Biochemist: What does the starting minibinder look like on its target, a pentapeptide repeat family protein from Microcystis?

The target sequence, possibly a single domain, is MLPADLKGANLEGANLEKVYLCGADLQGANLQGANLEGALIDGANLTGANLSHSILKNSRLIAANFQGANLKYANLENALVDHANLGYIN

The starting binder is SNEVVKRAKELADEDKIDEVYDILKSYFEDVVPDEGELIDELFDILGGDEKLFRNQISQFVSFLAYLQYVEDKEEAVRDFLKGKLEIVKALQQ

In silico complex, binder last:
């Protein structure tokens, strides 16, 4: 199975500040410790993603799907999370 | 901007991947001509891995559509290209 977009990608610690990832398939991606400050992630599929210790400060996450994602110790200060699916997150 | 988005979509739908590559690279060279090294590094990776590039086309097209609403297009493009380079390097590992 070829990855669709970024499914399962290992982006641990990546510098993704202000990156455009709207609509991206990041299911199961490893984003532990990634810098996503100011990133545009609206509508992205982050189901099961590991976002522990990530920086999501000032990011846009409108309608993103975080079901089952690990957000432990993530910094979500001033993130726009309207309509995001936060079911079963850690 | 709008015309480039439509053209890229048409070429992708017709499976003309080499032409999608050329249109995108040329567009970024026009918007941020001082970032030639960044653009070359990114597009050399994409040109060497057609499967990887095909997987990223929808995000490129989505970003170009987003640029229609951006005030500082140069800054947004630089941020996008830097982030995309980081991502495609990670996908090569």
């Amino acid at each position: 199975m070829l990855p669709a977009d970024l499914k399962g990608a290992n982006l641990e610690g990546a510098n993704l500040e202000k990156v455009y990832l709207c609509g991206a398939d990041l299911q199961g991606a490893n984003l532990q410790g990634a810098n996503l400050e100011g990133a545009l992630i609206d509508g992205a599929n982050l189901t099961g993603a590991n976002l522990s210790h990530s920086i999501l400060k000032n990011s846009r996450l409108i309608a993103a799907n975080f079901q089952g994602a690990n957000l432990k110790y993530a910094n979500l200060e001033n993130a726009l999370v309207d309509h995001a699916n936060l079911g079963y997150i850690n | 901007s709008n015309e480039v988005v439509k053209r890229a979509k048409e070429l992708a739908d017709e499976d003309k991947i080499d032409e999608v590559y050329d249109i995108l690279k040329s567009y970024f060279e026009d918007v941020v001509p001082d970032e030639g090294e960044l653009i070359d590094e990114l597009f050399d990776i994409l040109g060497g891995d057609e499967k990887l590039f095909r997987n990223q086309i929808s995000q490129f097209v989505s970003f170009l559509a987003y640029l229609q609403y951006v005030e500082d297009k140069e800054e947004a493009v630089r941020d996008f290209l830097k982030g995309k380079l980081e991502i495609v390097k990670a996908l090569q590992q």

Structural biologist: It rests helices 4 and 5 against the target's loops. Binder residues S62, F63, Y66 and F80 surround target Y20, while I87 and L91 cover target leucines and E75 forms a salt bridge with target K18. All structures and effects on binding here come from predicted complexes and assessments of their interfaces, not from measurement.

Biochemist: That is our baseline, then. Binder N55 grazes target P3, A4 and D5, while Q59 lies against target L21 and A24 and hydrogen-bonds to the C22 backbone. What do N55K and Q59N do?

Structural biologist: The pair is computed to be unfavorable. No reliable pose emerges, so the new contacts are unknown. The shorter asparagine may not reach C22, but either swap could be responsible.

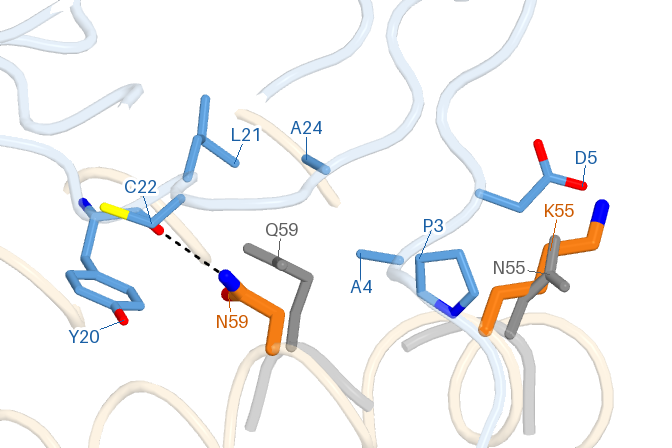
Binder swaps N55K and Q59N near target D5, L21 and C22, with old side chains gray, new ones orange and target residues blue. In every panel, a dashed line is a polar contact in that particular model; the discussion ignores those that don't recur across predictions.

Biochemist: How about V61I with D79N? Binder V61 has no consistent partner, and D79 leans on target K18.

Structural biologist: This design is computed to be about neutral, so the baseline stands. I61 finds no steady contact and N79 still meets K18, consistent with two conservative swaps.

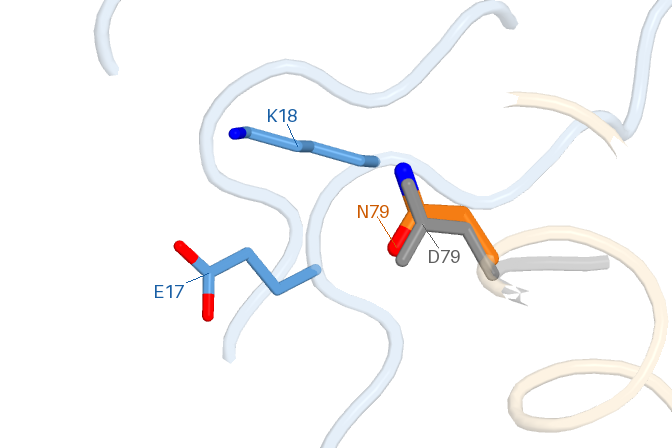
Binder swap D79N beside target E17 and K18.

Biochemist: Suppose Q59N and D79N come with D13E, at a helix 1 position with no regular target contact?

Structural biologist: That combination is computed to be unfavorable. N59 only brushes target Y20 and L21, losing the bond to C22, and binder S62 loses its backbone hydrogen bond to Y20. Contacts at 13 and 79 are unchanged, so shortening the glutamine is the likeliest cause.

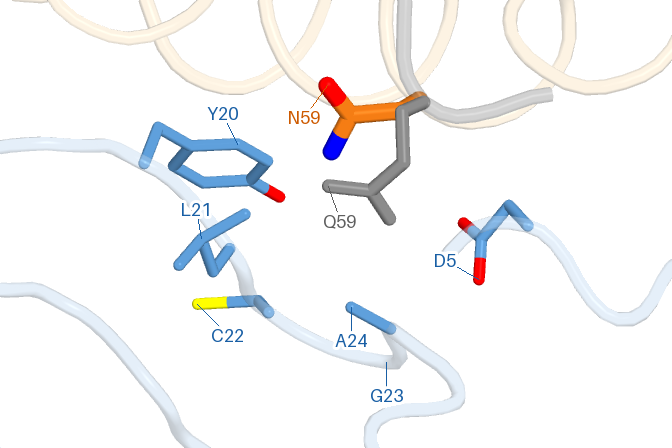
Binder swap Q59N near target Y20, L21, C22 and A24.

Biochemist: What of K51Y, D79S and F80Y? Binder K51 has no steady contact, D79 meets target K18, and F80 flanks target Y20.

Structural biologist: Together they are computed to be strongly unfavorable, and the binder cannot be placed with confidence. An extra hydroxyl at 80 might disturb the packing around Y20, though that swap is not isolated.

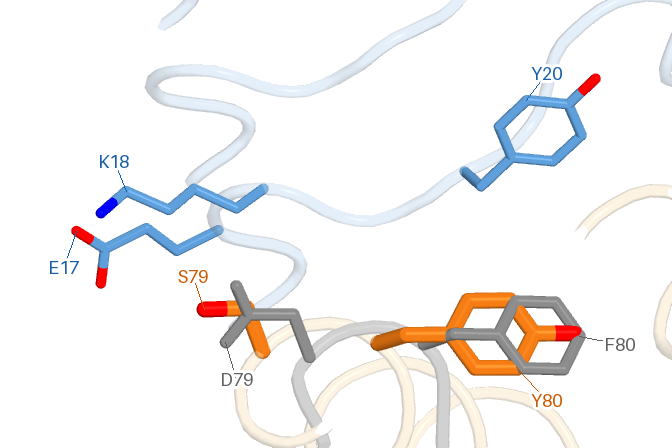
Binder swaps F80Y and D79S with target E17, K18 and Y20.

Biochemist: Binder S62 touches target Y20 and hydrogen-bonds to it through both backbone and side chain. What happens with S62T alone?

Structural biologist: It is computed to be strongly unfavorable, with no dependable pose. Threonine keeps the hydroxyl but branches next to the backbone, which may crowd this spot or suit the helix poorly.

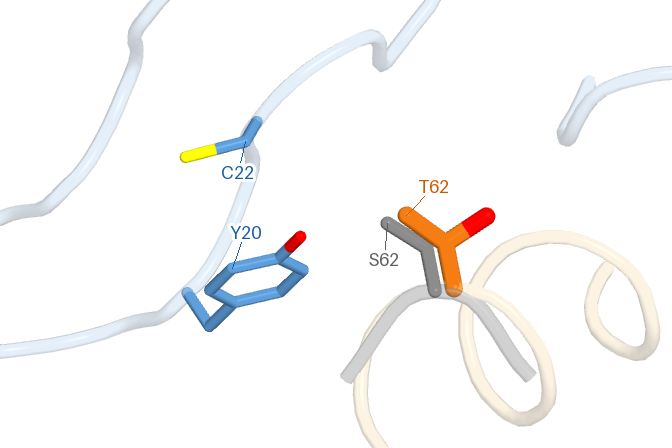
Binder swap S62T beside target Y20 and C22.

Biochemist: And S62H at that Y20 contact, along with K9E and K84S, where neither binder lysine has a steady target partner?

Structural biologist: This design is computed to be strongly favorable, and all three swaps enter the baseline. H62 lies against Y20 without serine's hydrogen bonds, E9 grazes target M1, and S84 has no regular contact. Binder N55 now touches target D5 and bonds to its backbone, and S58 meets target M1, although Q59 loses target A24. Ring-against-ring packing at 62 is a plausible reason, but the credit belongs to the set.

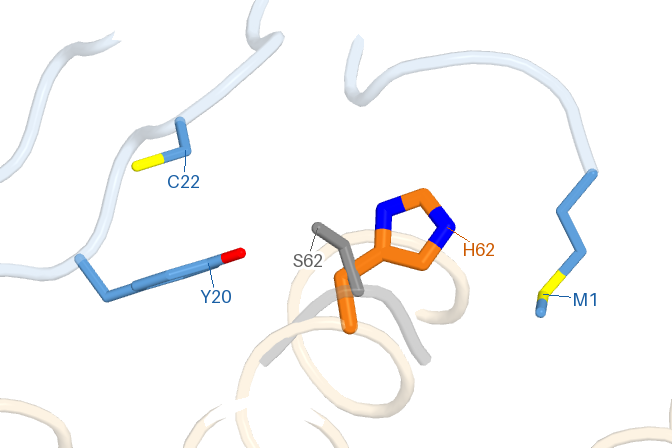
Binder swap S62H with target M1, Y20 and C22.

Biochemist: Binder G83 lightly touches target N15, L16 and V19. What does G83Y do?

Structural biologist: The swap is computed to be strongly unfavorable. The tyrosine contacts target L16, K18, V19 and Y20 and bonds to the Y20 backbone. However, binder Q59 loses target L21 and C22, and H62 loses Y20. The large ring seems to make its contacts by displacing more useful ones.

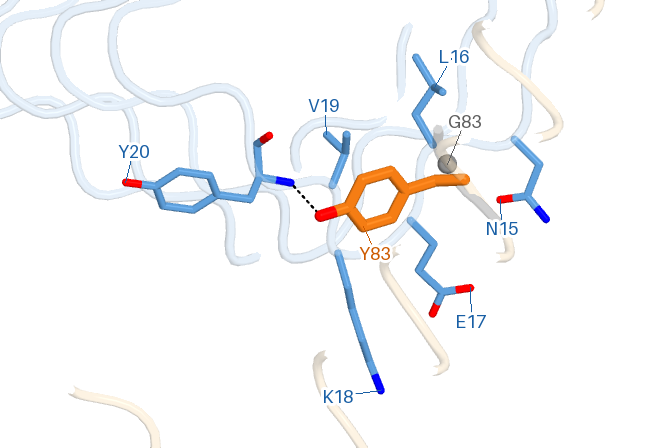
Binder swap G83Y among target L16, K18, V19 and Y20.

Biochemist: Binder F63 also sits against target Y20. How does F63L fare?

Structural biologist: It is computed to be unfavorable. Leucine still touches Y20, so contacts alone don't explain it. A flat aromatic ring may simply fit the tyrosine better.

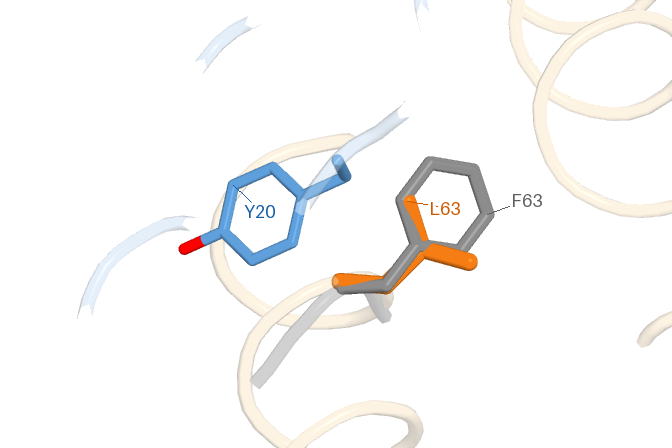
Binder swap F63L beside target Y20.

Biochemist: What about D79R, replacing the aspartate that rests on target K18?

Structural biologist: That is computed to be strongly unfavorable, even though arginine keeps the K18 contact and adds a salt bridge to target E17. Placing a positive charge beside the lysine may cost more than the bridge returns.

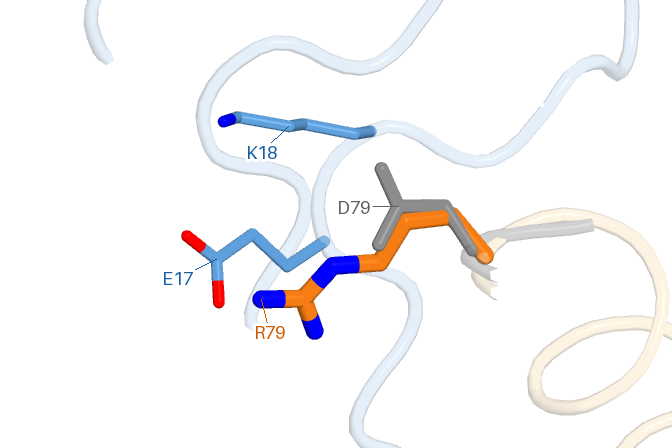
Binder swap D79R with target E17 and K18.

Biochemist: Binder H62 contacts target Y20, and L91 contacts target L6. What follows from H62N with L91R?

Structural biologist: The pair is computed to be strongly unfavorable and yields no trustworthy pose. One swap removes a ring beside Y20 and the other puts charge at a hydrophobic contact, so either could contribute.

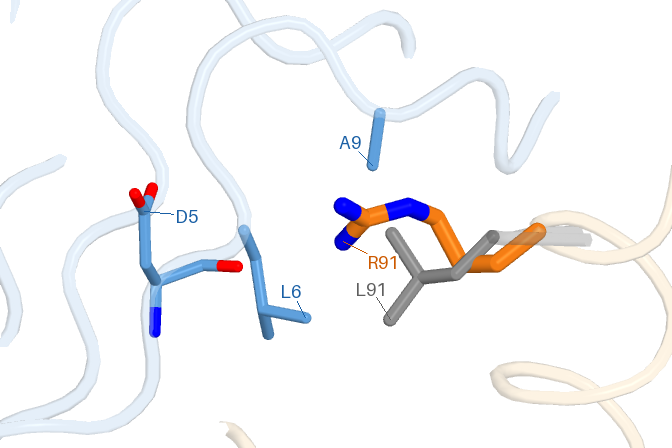
Binder swap L91R, laid onto the earlier design's pose, near target D5, L6 and A9.

Biochemist: And D79W, I87M and Q93Y? Binder D79 meets target K18, I87 nestles against target L6, L16 and L21, and Q93 has no steady partner.

Structural biologist: This set is computed to be strongly unfavorable, leaving the binder's placement uncertain. Flexible methionine may fit the leucines less well, or tryptophan may be too bulky, but the effects cannot be separated.

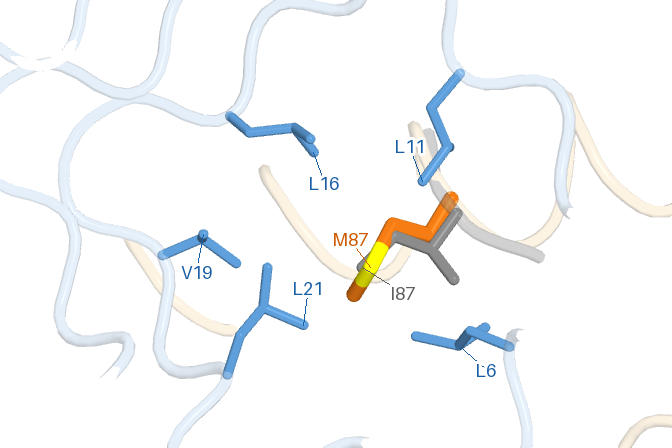
Binder swap I87M among target L6, L11, L16 and L21.

Biochemist: What about F63G with E86K? Binder F63 borders target Y20, while E86 skims target L11, A14, N15 and L16.

Structural biologist: They are computed to be strongly unfavorable, with no reliable complex to inspect. Glycine removes the aromatic ring and tends to destabilize helices, which could explain it, though the charge reversal may also matter.

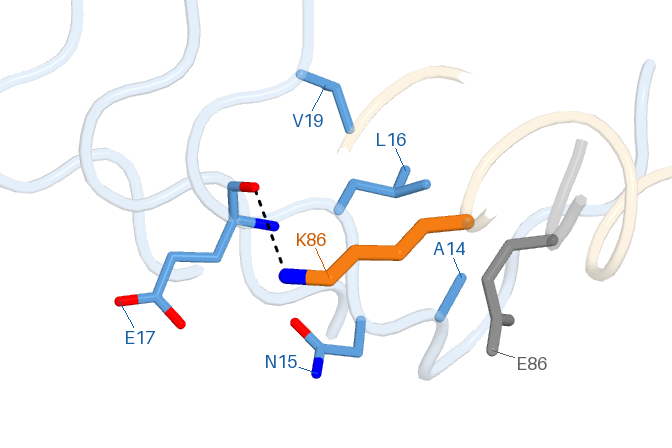
Binder swap E86K near target A14, N15 and L16.

Biochemist: Binder N55 bonds to the backbone of target D5, E75 pairs with target K18, and D79 touches that lysine too. How do N55T, E75S and D79K fare?

Structural biologist: The design is computed to be strongly unfavorable, and its pose is unresolved. Removing two negative charges near K18 while adding a positive one probably hurts, and N55T may add to the cost.

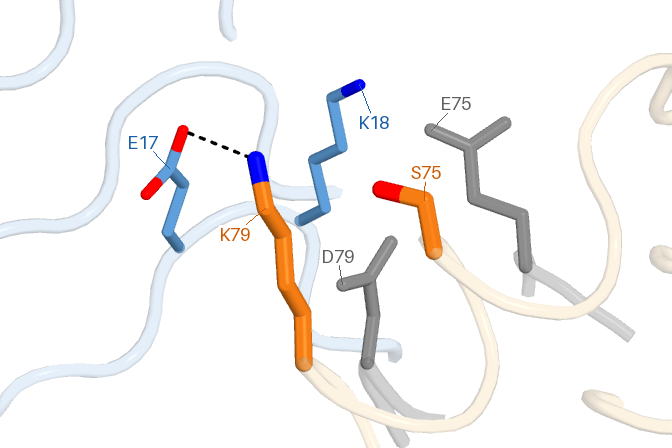
Binder swaps D79K and E75S beside target E17 and K18.

Biochemist: Consider F63Y, Y66F and E86I. Both binder rings touch target Y20, Y66 also reaches target L40, and E86 has only its glancing contacts.

Structural biologist: The result is computed to be essentially neutral, so none is kept. All three positions retain their partners. Elsewhere, binder A12 gains target M1, hydrogen bonds to target D5 rearrange, and I87 loses target L21. Keeping rings at 63 and 66 seems more important than which carries a hydroxyl.

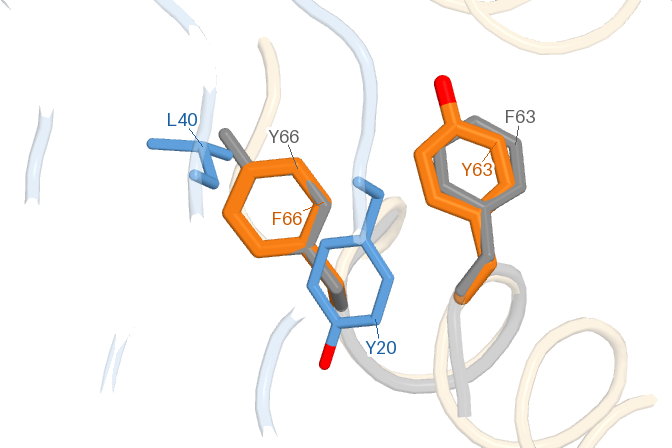
Binder swaps Y66F and F63Y with target Y20 and L40.

Biochemist: What does D79N do by itself at the contact with target K18?

Structural biologist: On this baseline it is computed to be favorable, and it is carried forward. N79 still rests on K18, so the contacts offer no clear explanation. Negative charge appears unnecessary here, perhaps because binder E75 supplies it. The earlier neutral design included V61I and had a different background.

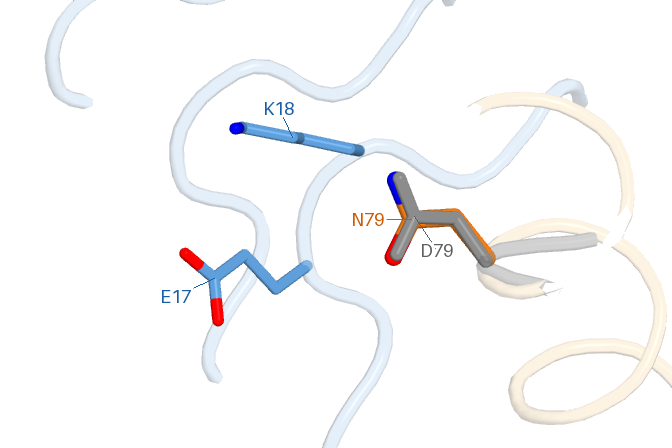
Binder swap D79N near target E17 and K18.

Biochemist: From there, what about N79Y with E86L? Binder N79 touches target K18, and E86 still only skims target L11, A14, N15 and L16.

Structural biologist: The pair is computed to be favorable and joins the baseline. Y79 lies against target E17 and K18, L86 settles onto target N15 and L16, and binder Q59 gains contact with target Y20. Both swaps plausibly bury more surface, though neither is tested alone.

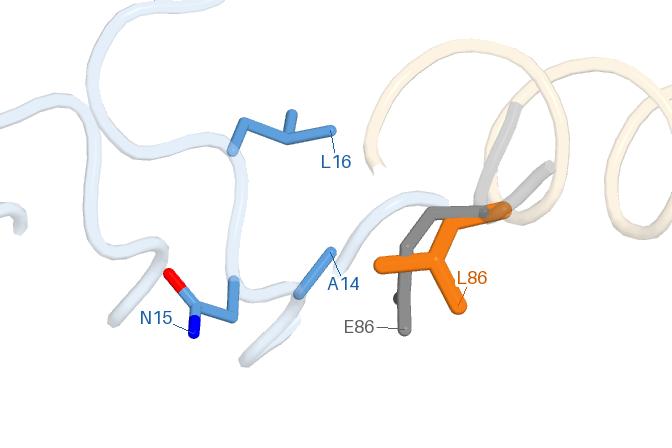
Binder swap E86L beside target A14, N15 and L16.

Biochemist: Which design comes out best overall?

Structural biologist: The one carrying K9E, S62H, D79Y, K84S and E86L. Relative to the start it is computed to be strongly favorable, and its interface is predicted with confidence.

Its sequence is SNEVVKRAEELADEDKIDEVYDILKSYFEDVVPDEGELIDELFDILGGDEKLFRNQISQFVHFLAYLQYVEDKEEAVRYFLKGSLLIVKALQQ

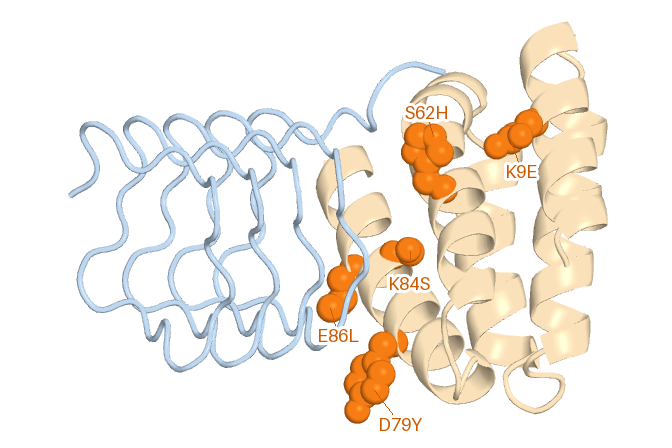
The whole final complex, with the target pale blue, the binder pale orange and side chains that differ from the start as orange spheres.

Biochemist: So what does this target want from a binder?

Structural biologist: The predictions favor rings around target Y20, supplied by binder H62, F63, Y66 and F80. They also favor hydrophobic side chains at binder 86, 87 and 91, covering target L6, L11, L16 and L21. Polar contacts complete the modelled interface: binder Q59 reaches the backbone of target C22, S58 bonds to the backbone of target L2 and A4, and E75 pairs with target K18. Binder A12, S58 and V61 gather around target M1.

At binder 79, the predictions favor neutral asparagine or, together with L86, tyrosine. They argue against positive charge there, threonine at 62, loss of the ring at 63, a bulky residue at 83, and probably a shorter side chain at 59. Extra contacts need not improve predicted binding, especially when they displace those already holding Y20 and its neighbors.